User: The target is MoaD, a molybdopterin synthase subunit from Acidiphilium, and the binder is a nanobody. How does the starting design sit?

Target: MKILYFAWLRERIGHAEDTIDPPDSVTTIGEMTEYLAGLSPAHQRAFANRDAIKTALDQVFAPPETPLGDARELAYFPPFTGG

Starting design: QVQLVESGGGLAKPGGSLRLSCVATGTIISAAILGWYRQAPGKDRELVAEILSDGEAFYADSVKGRFTISRDDAKNAVYLQMSDLKSEDTAVYYCNILQMEEIYGIQYLVEYWGQGTRVTVSS

Backbone model:
């Protein structure tokens, strides 16, 4: 699965994407976020405030409880509204 | 419907400057995340710079301090000021729009790309 990071997420993590073969225990977006947060201190800092992070699964906006299923891409991005 | 038109590319010498422009039609970019990407021959497309709707900008390490992204929401445009150009900056540069669009109650993360403008830096 390809993980895409945008804007300040990319800056904090230090690269634009990861390729992840998730363990069997990781089945939802939220579980993937917890897994990614553990990959490095940079990931942990980038994901510290999950309420400020939005996700899209194969380009469709999806909340954290959404199953990953057979999706190919998971995008992490800041809210488009606000200022 | 949505069109992105890049301009400002061309030939430059090392240490030179160029300013890229991208004008969007068919959508309004004021709430979008805007970017410039580049692709050198035989390489993957890479991010150069991004700018959020509030004007906060982010840069690839290879261009920090040399390139500046800016936006003009009244003109529906995004710019890349390139200074101190190097041979490794030679690439086709692409304008990018990332935004959320709602279609029949479903929210999609949508990207639009321009056709590209070529930048060549040679001695």

Advisor: Its CDR3 lies against target residues 59 to 61 and the strand residues Phe6 and Phe77. CDR1 touches the target's tail at Pro78 and Phe80, while CDR2 and the framework meet Ala7 through Glu11. Numbering is sequential along each chain. All structures and binding effects here are computed, not measured.

User: What about phenylalanine 58 to leucine in CDR2, with leucine 109 to phenylalanine in CDR3?

Advisor: Predicted binding is weaker. Leu58 keeps target Trp8 and adds Ala7. Phe109 reaches target Phe6, Phe61 and Ala75 but loses Phe80. Neither substitution can be blamed separately.

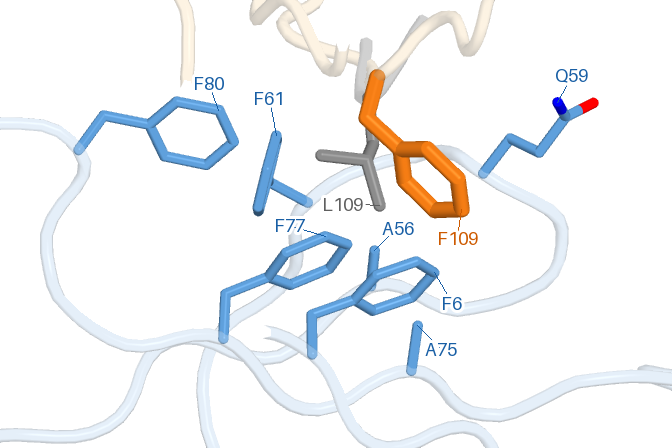
Leucine 109 to phenylalanine near target Phe6, Phe61 and Phe77, with the old side chain gray, the new orange and target residues blue. These views use one predicted model apiece and draw its polar contacts as dashes; the discussion ignores those that don't recur across predictions.

User: Tyrosine 59 to phenylalanine in CDR2, with leucine 98 to isoleucine in CDR3?

Advisor: The pair comes out behind in the prediction. Position 59 still grazes target Glu11, and position 98 still meets Phe6 and Phe80, so the contacts don't explain it.

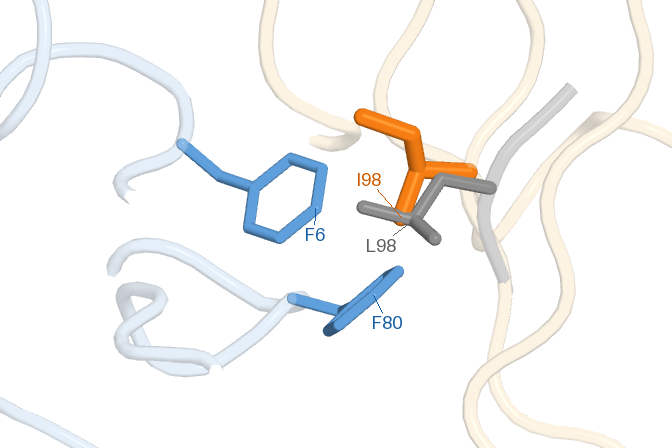
Leucine 98 to isoleucine beside target Phe6 and Phe80.

User: Aspartate 54 to threonine, in CDR2?

Advisor: Predicted affinity holds steady. Asp54 rests on target Gly83, whereas Thr54 only brushes Thr81, so that contact seems dispensable here.

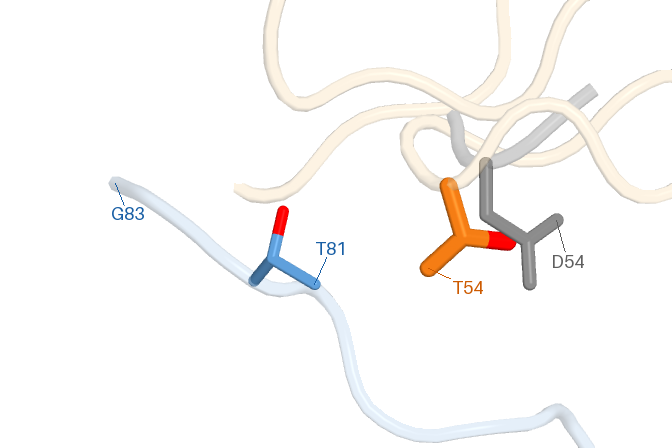
Aspartate 54 to threonine near target Thr81 and Gly83.

User: Alanine 31 to asparagine in CDR1, with tyrosine 59 to phenylalanine?

Advisor: The calculation shows no real change. Both positions stay peripheral, skimming target Phe80 and Glu11 respectively. This hints that Ile98 caused the earlier setback.

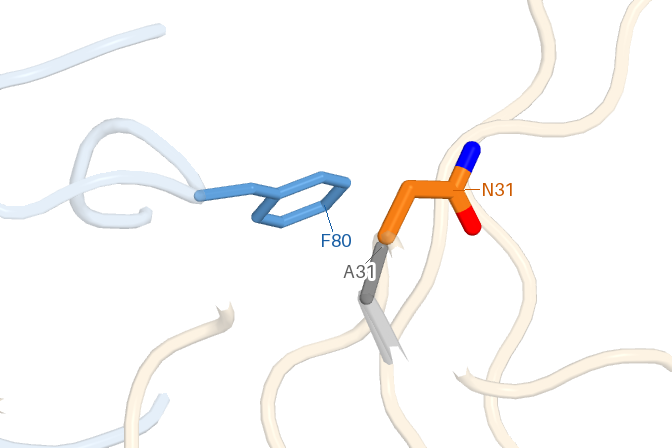
Alanine 31 to asparagine near target Phe80.

User: Leucine 109 to glutamine?

Advisor: Predicted affinity falls sharply. Leu109 nestles among target Ala56, Gln59, Phe77 and Phe80, while the variant cannot be placed reliably. A polar amide probably suits this largely hydrophobic patch poorly.

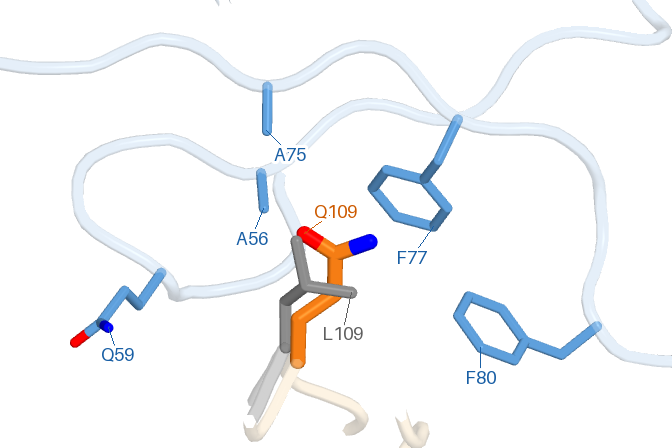
Leucine 109 to glutamine, laid onto the earlier pose, near target Ala56, Phe77 and Phe80.

User: Glutamine 107 to methionine, in CDR3?

Advisor: Predicted binding is about the same. Both residues hydrogen-bond to target Phe61 backbone to backbone, which needs no particular side chain.

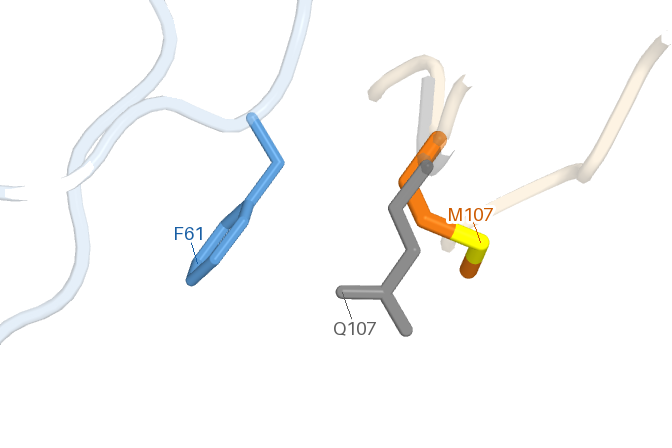
Glutamine 107 to methionine beside target Phe61.

User: Leucine 52 to phenylalanine, in CDR2?

Advisor: Predicted binding is stronger, making this the current lead. Leu52 hardly reaches target Ala7 and Pro78, but the ring spreads across Trp8 and Pro78 through Gly82. Binder Ser53 and Asp54 gain hydrogen bonds to the backbone of target Phe80 and Gly82, respectively. The broad ring may give the tail a surface to settle on.

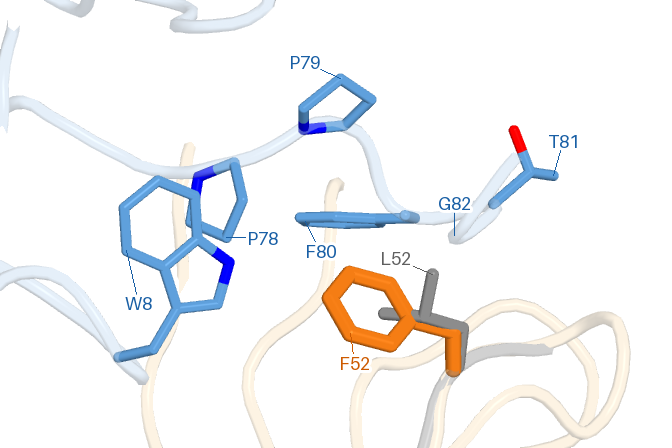
Leucine 52 to phenylalanine, with the old binder laid onto the new pose, near target Trp8 and Pro78 through Gly82.

User: Phenylalanine 52 to aspartate?

Advisor: This is disfavored by the calculation. The small, charged residue keeps no stable contact, and binder Ser53 and Asp54 lose hydrogen bonds to the target's tail. In this design, the ring seems to support its neighbors.

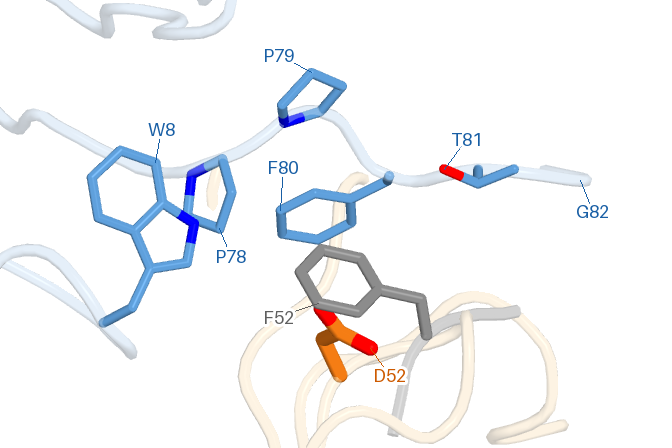
Phenylalanine 52 to aspartate near target Trp8 and Pro78 through Gly82.

User: Glutamine 107 to alanine?

Advisor: Predicted affinity is essentially unchanged. The backbone bond to target Phe61 survives even with this short side chain.

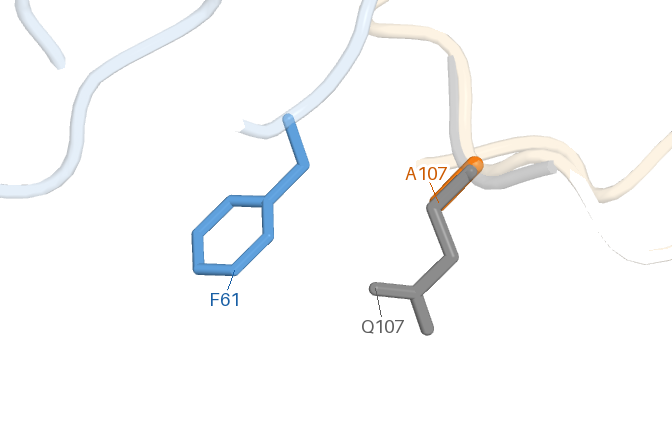
Glutamine 107 to alanine beside target Phe61.

User: Tyrosine 108 to arginine, in CDR3?

Advisor: Predicted affinity falls. Tyr108 lies against target Gln59 and Val60, while arginine retains only Val60. A flexible, charged chain may cover this loop less well.

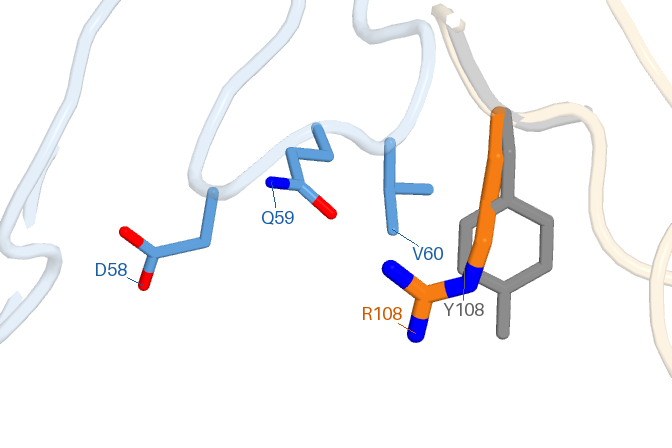
Tyrosine 108 to arginine near target Asp58, Gln59 and Val60.

User: Glutamate 50 to glycine in CDR2, with tyrosine 108 to arginine?

Advisor: The pair comes out ahead in the prediction and becomes the current lead, retaining Phe52. Gly50 gives up glutamate's contacts with target Ala7 and Trp8, and Arg108 hydrogen-bonds to Gln59. Binder Arg45 gains a backbone hydrogen bond to target Arg10, although binder Asp61 nears the like-charged Glu11. Since Arg108 alone is disfavored, Gly50 appears to make the difference, perhaps by letting the target sit closer to the framework.

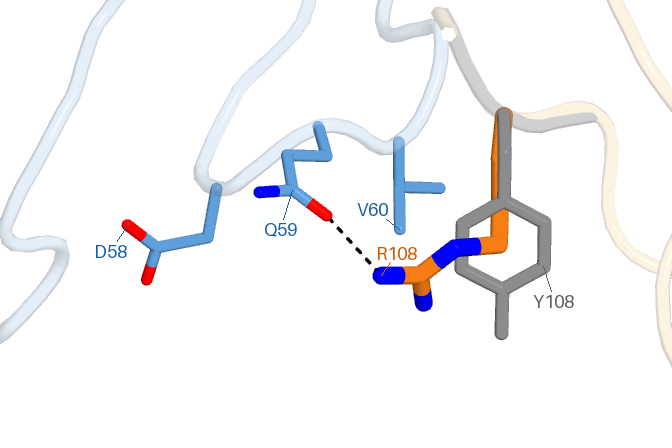
Tyrosine 108 to arginine near target Asp58, Gln59 and Val60.

User: Glutamine 99 to glycine, in CDR3?

Advisor: The calculation favors it, so Gly99 joins the current lead. Either residue only grazes target Phe80. Binder Gln107 and Leu109 gain contact with target Phe61, while Leu98, Met100 and Leu109 lose Phe80, Phe77 and Ala56, respectively. Glycine may let the loop resettle, but the contacts give no clear explanation.

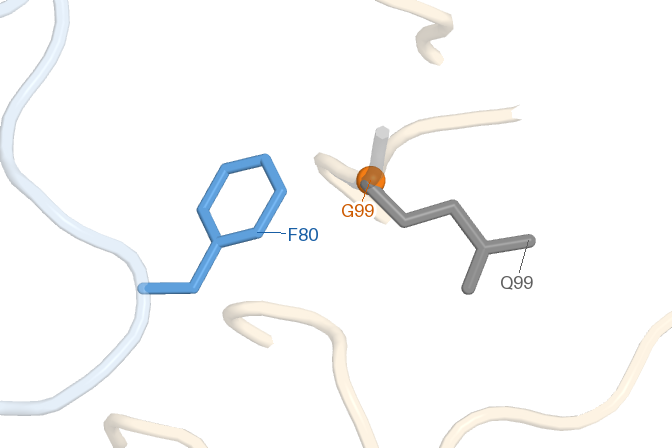
Glutamine 99 to glycine near target Phe80.

User: Serine 53 to leucine in CDR2, with leucine 109 to phenylalanine?

Advisor: Predicted binding is much weaker. Leu53 touches target Phe80 and keeps the backbone pairing, but loses serine's additional hydrogen bond there. Phe109 adds target Ala56 and Ala75 while losing Phe80. Either the missing hydroxyl or the added bulk could be responsible.

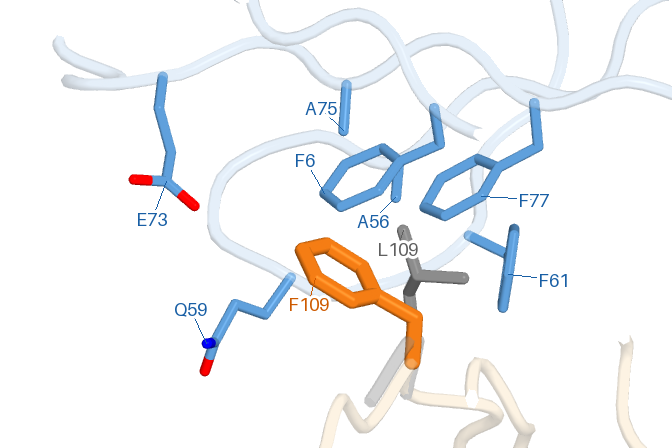
Leucine 109 to phenylalanine near target Phe6, Ala56, Phe61, Ala75 and Phe77.

User: Serine 53 to arginine?

Advisor: Predicted affinity drops steeply. Arginine lies against target Phe80 and Thr81 without serine's hydrogen bonds, and binder Phe52 loses contact with both residues. A small hydroxyl side chain seems to fit best against this backbone.

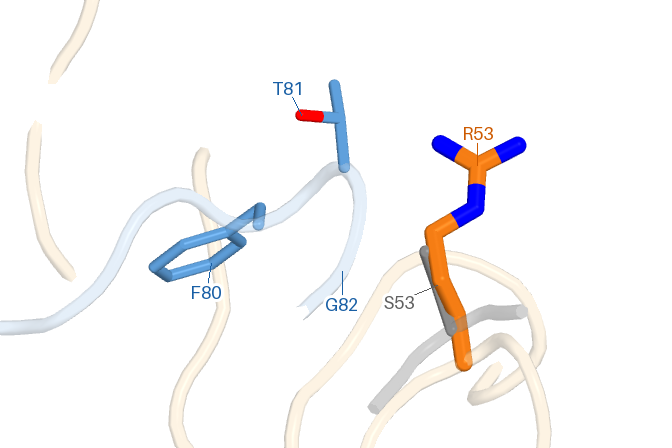
Serine 53 to arginine near target Phe80, Thr81 and Gly82.

User: Phenylalanine 52 to aspartate, with arginine 108 to tyrosine?

Advisor: They come out level in the prediction, and the current lead stays. Asp52 trades the ring's packing for a hydrogen bond to target Gly82's backbone, while position 108 touches Val60 either way. Binder Tyr37 gains a hydrogen bond to target Ala7's backbone. The new bonds or the restored tyrosine may compensate, so the ring is not always essential.

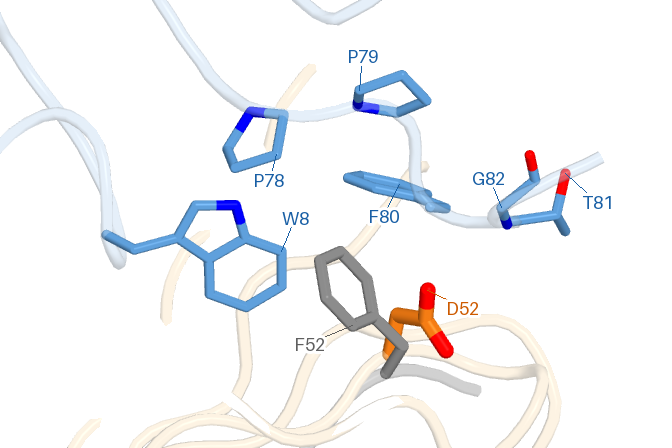
Phenylalanine 52 to aspartate near target Trp8 and Pro78 through Gly82.

User: Leucine 98 to serine?

Advisor: It falls far behind in the prediction. Serine touches target Phe77 instead of Phe6, and binder Tyr37 and Arg45 lose their hold on target Arg10. Together with the isoleucine result, this suggests that leucine's shape matters as well as its hydrophobicity.

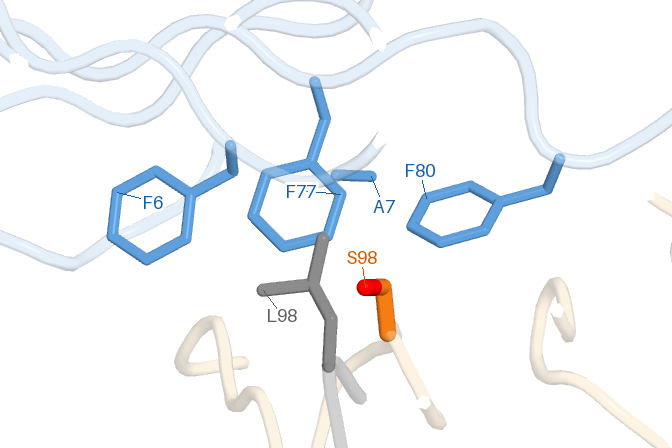
Leucine 98 to serine near target Phe6, Phe77 and Phe80.

User: Which design is best overall?

Advisor: It carries glutamate 50 to glycine, leucine 52 to phenylalanine, glutamine 99 to glycine and tyrosine 108 to arginine. Predicted binding is much stronger than at the start, with a confidently modelled interface.

Final design: QVQLVESGGGLAKPGGSLRLSCVATGTIISAAILGWYRQAPGKDRELVAGIFSDGEAFYADSVKGRFTISRDDAKNAVYLQMSDLKSEDTAVYYCNILGMEEIYGIQRLVEYWGQGTRVTVSS

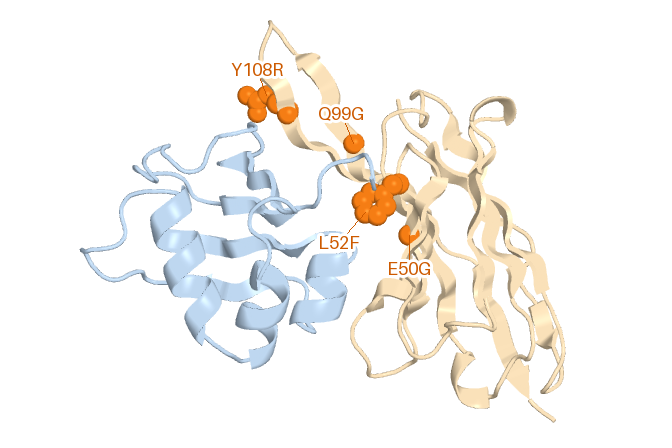
The final complex, with the target pale blue, the binder pale orange and side chains differing from the start as orange spheres.

User: What does this target want from a binder?

Advisor: The predictions favor leucines at binder positions 98 and 109 against the target's aromatic patch of Phe6, Phe61, Phe77 and Phe80. Backbone bonds from positions 107 and 109 hold target Phe61 and Gln59, and 107 tolerates varied side chains.

Along the target's tail, they favor serine at binder position 53 and, less strictly, phenylalanine at 52. Glycine is favored at 99, and at 50 alongside Arg108, which shows no benefit alone.

They argue against polar residues at 98 or 109 and bulky ones at 53. Extra contacts are no guarantee either, since Phe109 touches more of the target yet appears only in disfavored designs.